User: The target is a DUF1476 domain-containing protein from Sinorhizobium.

Target sequence: MELTEREKALEERYILDFERSLRVRERRDSLFAGWAARALDRADATAYADEIADAGRAEAGDDDVLRKVLRDFESAGIPATREQLQEKMRALLFVAAEQLDAESTEARR

Starting antibody Fv, numbered sequentially along each chain: VH: QVQLQQPGTELVKPGASVKLSCKASGYTFTSYNMHWVKQRPGQGLEWIGHILAYDGWTNYNEKFKRMATLTVDKSSSTAYMQLSSLTSEDSAVYYCARGLLSSGKLADYWGQGTSVTVSS VL: EIQMTQTTSSLSASLGDRVTISCRASQDSDFGPNWYQQKPDGTVKLLIYYTNKLASGVPSRFSGSGSGTDYSLTISNLEQEDIATYFCQQISNGIVTFGGGTKLEIK

Co-folded model of the target and the binder:
Amino acid sequence: MELTEREKALEERYILDFERSLRVRERRDSLFAGWAARALDRADATAYADEIADAGRAEAGDDDVLRKVLRDFESAGIPATREQLQEKMRALLFVAAEQLDAESTEARR
Amino acid sequence: QVQLQQPGTELVKPGASVKLSCKASGYTFTSYNMHWVKQRPGQGLEWIGHILAYDGWTNYNEKFKRMATLTVDKSSSTAYMQLSSLTSEDSAVYYCARGLLSSGKLADYWGQGTSVTVSS
Amino acid sequence: EIQMTQTTSSLSASLGDRVTISCRASQDSDFGPNWYQQKPDGTVKLLIYYTNKLASGVPSRFSGSGSGTDYSLTISNLEQEDIATYFCQQISNGIVTFGGGTKLEIK
């Protein structure tokens, strides 16, 4: 069965939008791990990012990452609530999208 | 040597705002957070909130959320707290205190405090 | 939110005495309290963190202990410079709470 050229273009755009959304989320998580590592004064931000990635393998969206960071912050004497960390993650999603847009623009030049 | 310099006194009229400063020296300002603490005469310590000097991320005690605003100026290594709509109940000493992030210490070095008096 | 109660608001002791100041938390905490000293001139210093760890530069006559909800600060060999008000403090669920303070005077 053949798709029209218009139908193929729409399908391809949907796939690209989905792939971009995954890259934006991946960038957000990297930014969040870096931010949290700095707030915790971790000497090796890469090691903390690996801990965050390991925590994020659970099925419950962002819940395991938030729980880990909350516990780490409280242990370090840094006051934070789950809601405040969720707000930070949402803010970093916007930053991640802007960074990826800027990188795409530079790549075309 | 770690130092947190605060002005000694501020006189403010009811309903006005004041911006309190805390100038840090002797350490890397952006590597620590700053807490603000209120103490009314003859009373205990109340935590107002804290700010990460690196990016300005803040958390507030709900009691103070509507009247206090925490900011930092990284170029001058100075933390600020603005208090708005002041009443006589806001007359107090306000401390800044540096938080040491990785050790469980909330506040390891304290400024000398600014005595704010709200009167007509 | 966690409440920190210091039921003794003021306490007198003699030089050389051993003094214990109590702090009760309204619920358990994984990390236990910090303790602060506020001198009469308003100067505040961290003494103890994580229940029993001595902060840098604090004399060893200060010690902390406790578990669950009951904690204490102990000062052995009381000295004149120990005239101060002592506060316990904890973080729970993103909120920092101080005890009401215990004023220590020397007879």

Reply: All the structures and binding effects discussed here are computed predictions, not measurements.

User: What does p.Gly94Ala do in the light chain?

Reply: Predicted binding is much weaker. Light Gly94, in CDR-L3, lies just against the target's loop at Pro79, Ala80 and Thr81, and with alanine there is no reliable bound pose. Even a methyl group may be too much here, or the CDR may need a backbone shape that glycine adopts most easily.

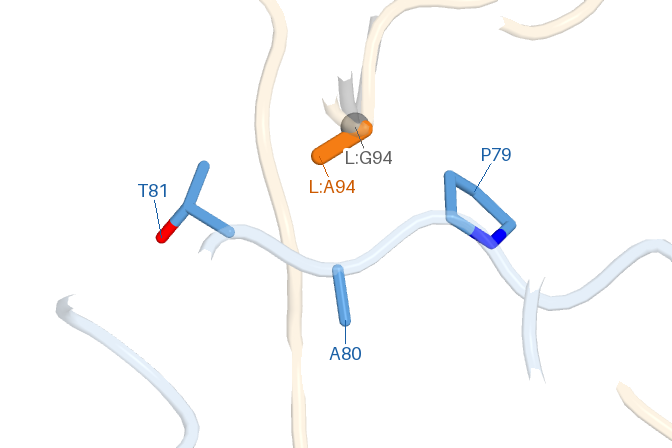
Light p.Gly94Ala beside target Pro79, Ala80 and Thr81, with the old side chain in gray, the new one in orange and target residues in blue. Here and below, any dashes link polar atoms that lie close in one sampled model; the discussion ignores those that don't recur across predictions.

User: And heavy p.Gly104Met?

Reply: It is expected to hurt badly. Heavy Gly104, in CDR-H3, makes a backbone-to-backbone hydrogen bond with target Ala76, whereas the methionine variant cannot be placed with confidence. So close an approach probably leaves no room for a side chain.

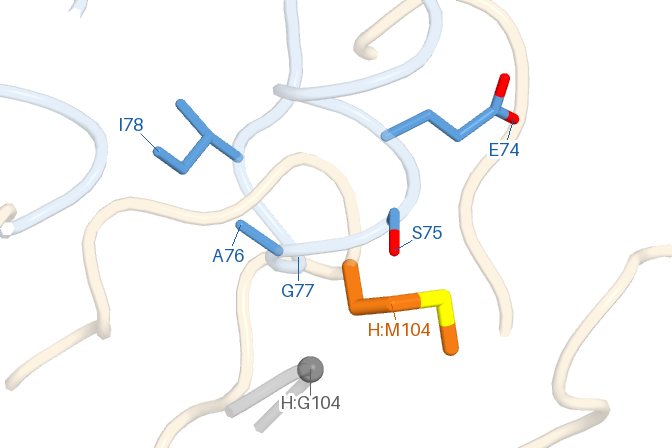
Heavy p.Gly104Met overlaid on the baseline pose, with target Glu74 through Ile78.

User: How does light p.Asn93His fare?

Reply: Predicted affinity is about the same, so the baseline stays. Asparagine and histidine at this CDR-L3 position both only graze target Glu74, Ala80 and Thr81, so little is gained or lost.

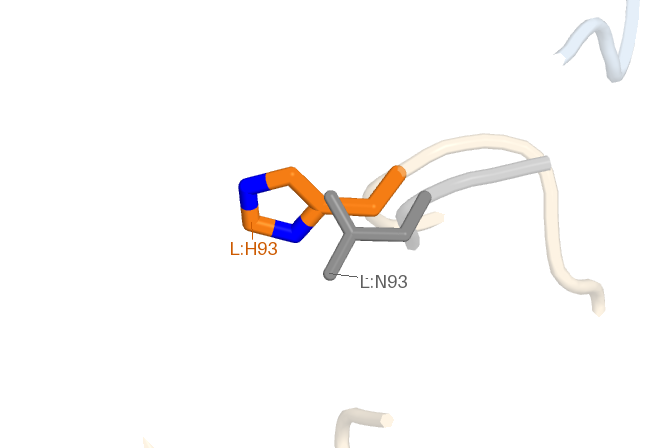
Light p.Asn93His, with no target residue near enough to draw.

User: What about light p.Gly94Asn?

Reply: This change is predicted to destabilize the complex severely. Glycine's faint contact with target Pro79, Ala80 and Thr81 gives way to an uncertain pose. A polar side chain does no better than alanine, which suggests that the position needs glycine itself.

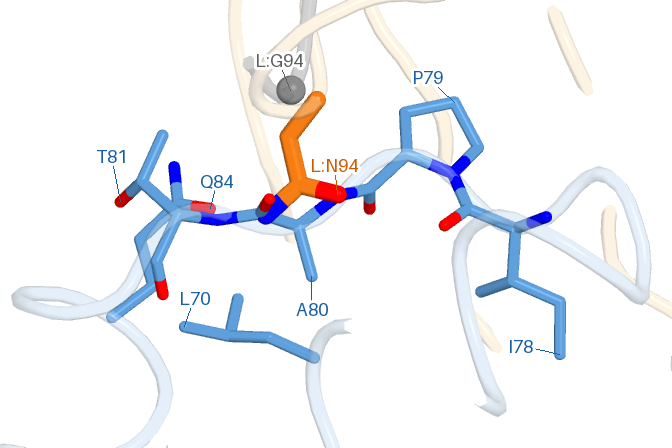
Light p.Gly94Asn overlaid on the baseline pose, near target Pro79, Ala80, Thr81 and Gln84.

User: What happens with heavy p.Leu100Ile?

Reply: It performs on a par with the baseline in silico and is not kept. Either residue at this CDR-H3 position just brushes target Ala76. Moving the branch of a hydrophobic side chain seems to matter little with so slight a contact.

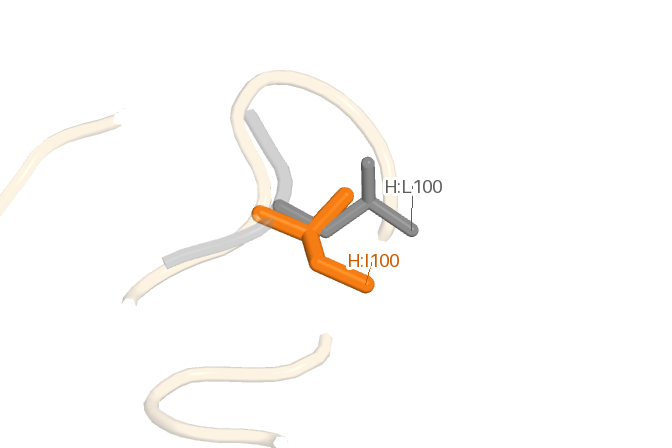
Heavy p.Leu100Ile, with no target residue close enough to show.

User: And light p.Gly94Trp?

Reply: Predicted affinity is lower. Once again, replacing the glycine next to target Pro79, Ala80 and Thr81 leaves no dependable pose. The penalty is smaller than for alanine or asparagine, which the contacts do not explain, so bulk alone is unlikely to be the problem.

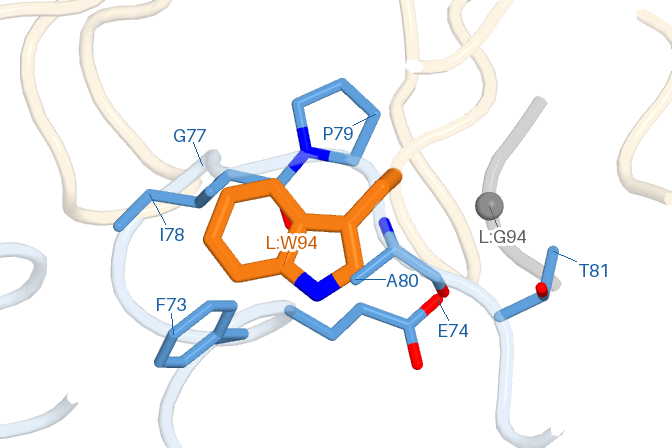
Light p.Gly94Trp overlaid on the baseline pose, with target Phe73, Glu74 and Gly77 through Thr81.

User: What is the effect of light p.Asn93Tyr?

Reply: The variant underperforms in silico. Asparagine skims target Glu74, Ala80 and Thr81, while tyrosine yields no trustworthy complex. Since histidine is tolerated, the longer side chain may disturb CDR-L3, though the contacts cannot confirm that.

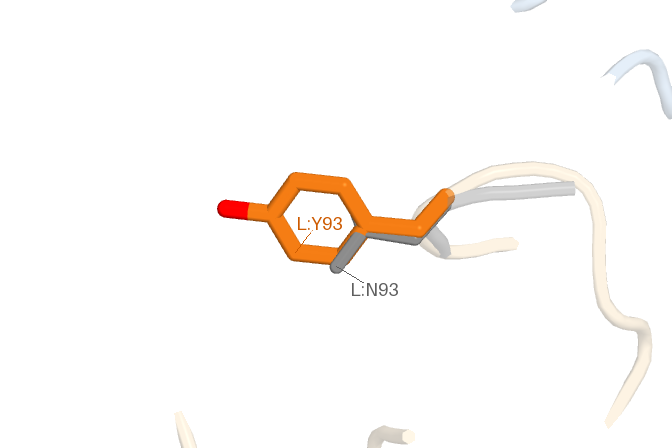
Light p.Asn93Tyr, with no target residue within drawing range.

User: How about heavy p.Tyr54Phe?

Reply: Predicted binding is stronger, and this variant becomes the baseline. In CDR-H2, tyrosine rests against target Arg38, while phenylalanine also reaches Trp35 and Ala39 on the same helix. Losing the hydroxyl probably lets the ring settle onto a largely nonpolar patch without burying a polar group.

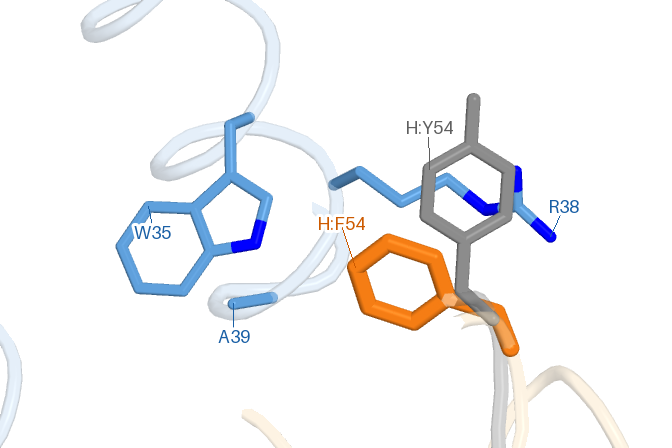
Heavy p.Tyr54Phe with target Trp35, Arg38 and Ala39.

User: What does heavy p.Ser102Ile do?

Reply: It is expected to hurt considerably, and the baseline is unchanged. Heavy Ser102, in CDR-H3, has only glancing contact with target Leu40 and Ala76, and with isoleucine the binding pose becomes uncertain. Those neighbors are nonpolar, but a larger, branched side chain may not fit between them.

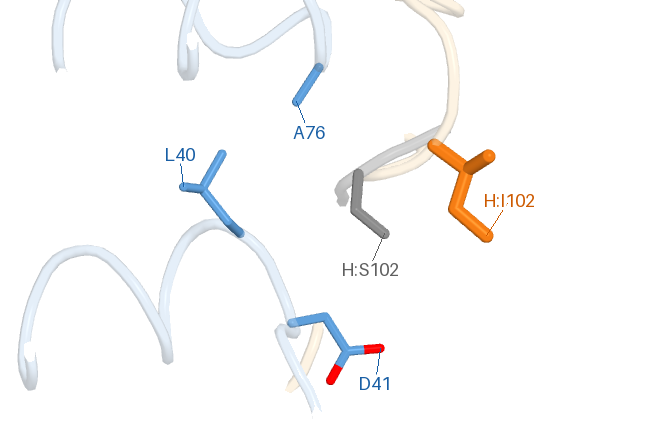
Heavy p.Ser102Ile with target Leu40, Asp41 and Ala76.

User: And heavy p.Phe54Gly?

Reply: Predicted affinity falls. The ring's packing against target Trp35, Arg38 and Ala39 disappears, and glycine makes no lasting contact in its place. Elsewhere, light Phe31 gains contact with target Arg71, but this apparently does not compensate. Phenylalanine stays.

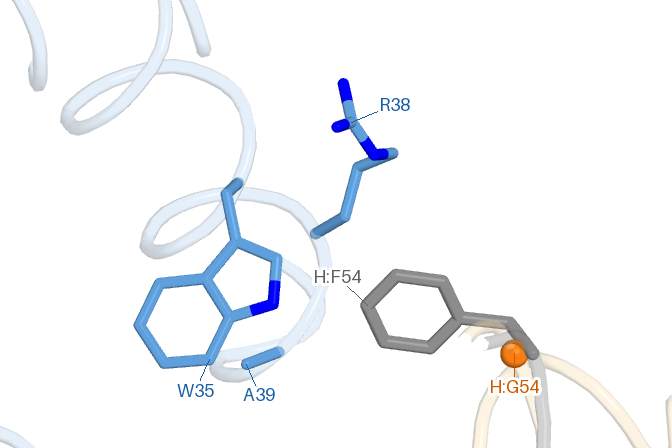
Heavy p.Phe54Gly with target Trp35, Arg38 and Ala39.

User: How does heavy p.Leu101Thr compare?

Reply: It outperforms the baseline in silico and is carried forward. In the baseline, this CDR-H3 leucine lies against target Asp41 and Ile78. Threonine keeps Ile78 and trades Asp41 for Leu40. A shorter, partly polar side chain may suit this mixed surface because it retains nonpolar packing without pressing a hydrophobic group against a charged residue.

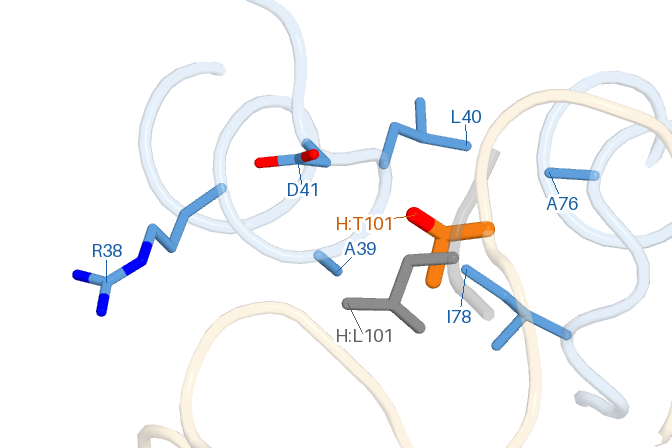
Heavy p.Leu101Thr with target Arg38 through Asp41, Ala76 and Ile78.

User: What about heavy p.Phe54Tyr on this baseline?

Reply: Predicted binding is weaker, so phenylalanine remains. Tyrosine still meets target Trp35 and Arg38 but loses Ala39. The same preference appears with either leucine or threonine at heavy position 101, supporting the idea that the hydroxyl interferes with the fit.

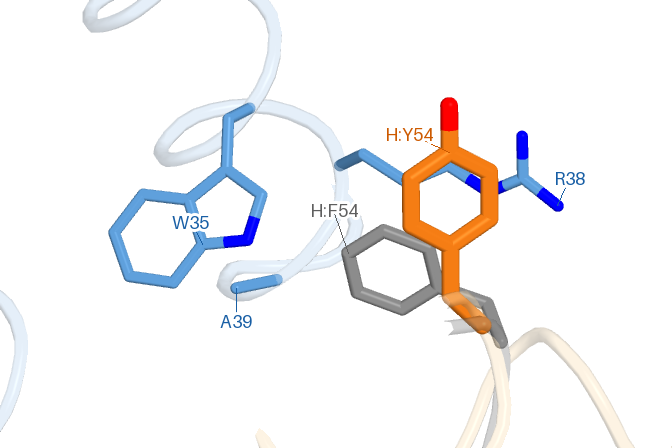
Heavy p.Phe54Tyr with target Trp35, Arg38 and Ala39.

User: What happens with heavy p.Trp57Tyr?

Reply: The change is predicted to destabilize the complex greatly. Heavy Trp57, in CDR-H2, nestles among target Trp35, Phe73, Ala80, Gln84 and Leu85. With tyrosine, the antibody adopts a different pose, in which this residue lies against target Arg13 and Asp17. The broad indole probably anchors the original site in a way that a single ring cannot.

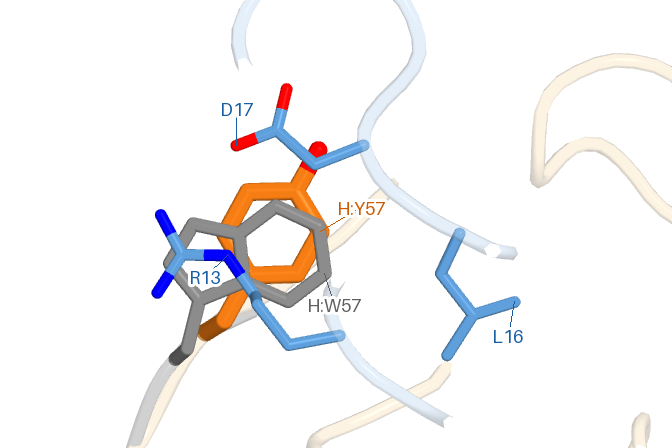
Heavy p.Trp57Tyr with the earlier binder overlaid on the new pose, beside target Arg13, Leu16 and Asp17.

User: And heavy p.Leu106Met?

Reply: It is expected neither to help nor to hurt, and leucine is retained. This CDR-H3 leucine sits against target Pro79, while methionine only grazes Gly77. That contact appears dispensable, perhaps because several other antibody residues surround the proline.

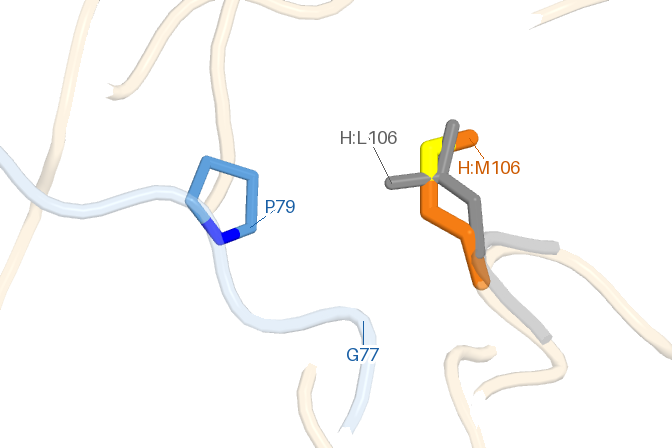
Heavy p.Leu106Met with target Gly77 and Pro79.

User: What does heavy p.Asn59Val do?

Reply: Predicted affinity is higher, making this the new baseline. Heavy Asn59, in CDR-H2, hydrogen-bonds to target Gln84 and the backbone of Pro79. Valine gives up those bonds but still packs against Gln84. Meanwhile, heavy Leu52 gains contact with target Trp35, and heavy Trp57 adds packing against Lys88 and a hydrogen bond to the Gln84 backbone. Valine may let its neighbors seat more closely, outweighing the lost polar contacts.

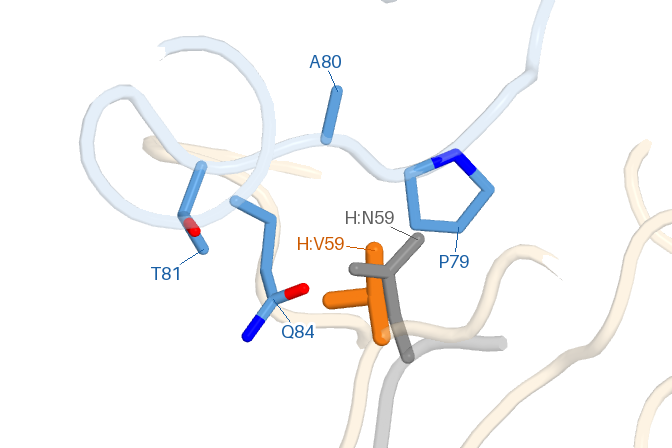
Heavy p.Asn59Val with target Pro79, Ala80, Thr81 and Gln84.

User: How about heavy p.Gly104Ile?

Reply: The variant underperforms by a wide margin in silico. In this baseline, the glycine only skims target Ser75, Ala76 and Gly77, yet isoleucine leaves no credible pose. As with methionine, the likely cause is a side chain where CDR-H3 needs clearance or flexibility.

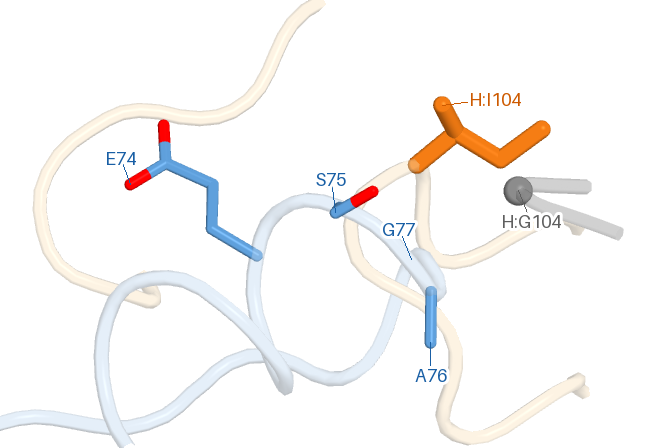
Heavy p.Gly104Ile overlaid on the baseline pose, with target Glu74 through Gly77.

User: And light p.Phe31Tyr?

Reply: Predicted binding is essentially unchanged, so the baseline stands. In CDR-L1, phenylalanine lies against target Glu74 and Ser75, while tyrosine only brushes Glu74. This polar surface may accept a hydroxyl more readily than the patch facing heavy position 54.

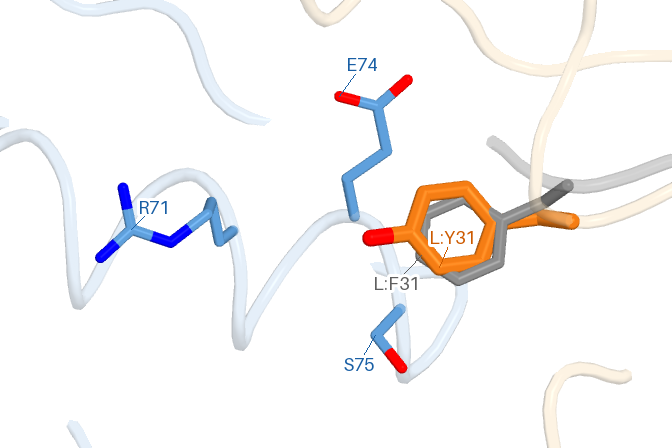
Light p.Phe31Tyr with target Arg71, Glu74 and Ser75.

User: Which design comes out best overall?

Reply: The one carrying heavy p.Tyr54Phe/p.Asn59Val/p.Leu101Thr, with the light chain unaltered. Its predicted binding is far stronger than the starting antibody's, and its interface is modelled with confidence.

Final sequence: VH: QVQLQQPGTELVKPGASVKLSCKASGYTFTSYNMHWVKQRPGQGLEWIGHILAFDGWTVYNEKFKRMATLTVDKSSSTAYMQLSSLTSEDSAVYYCARGLTSSGKLADYWGQGTSVTVSS VL: EIQMTQTTSSLSASLGDRVTISCRASQDSDFGPNWYQQKPDGTVKLLIYYTNKLASGVPSRFSGSGSGTDYSLTISNLEQEDIATYFCQQISNGIVTFGGGTKLEIK

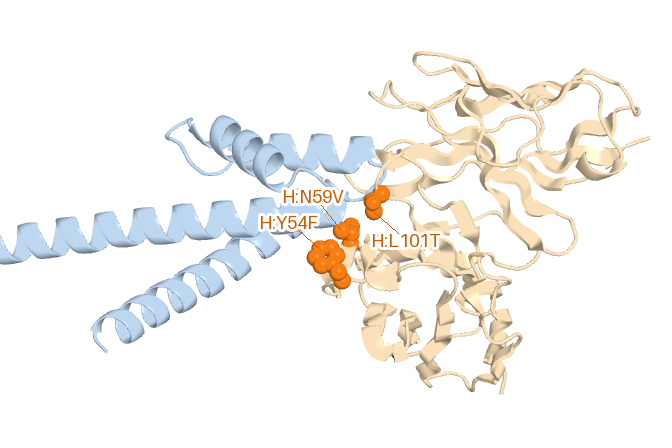
The whole final complex, with the target in pale blue, the antibody in pale orange and the side chains that differ from the start as orange spheres.

User: What does this target want from a binder?

Reply: The predictions favor nonpolar packing from CDR-H2 against the target's helices. That means tryptophan at heavy 57 among target Trp35, Phe73, Ala80, Gln84, Leu85 and Lys88, and phenylalanine at heavy 54 against Trp35, Arg38 and Ala39. Compact side chains are preferred at heavy 59, with valine against target Gln84, and at heavy 101, with threonine against target Ile78.

In the modelled complex, target Pro79 is enclosed by heavy His35, Trp47, His50 and Leu106 and light Val96. Heavy Asp55 forms a salt bridge with target Lys88, as light Asp30 does with Arg71, while heavy His50 and light Tyr50 hydrogen-bond to the target's backbone. Of these positions, only heavy 106 is varied, so the importance of the others is inferred from the structure.

Where the CDRs pass close to the target, the predictions favor staying small: serine at heavy 102 and glycine at heavy 104 and light 94, the last of which makes a backbone hydrogen bond with target Ala80 in the final design. They argue against enlarging those residues, against tyrosine at heavy 54, heavy 57 or light 93, and against removing the ring at heavy 54. The modest swaps at heavy 100 and 106 and light 31 and 93 are tolerated but bring no predicted gain.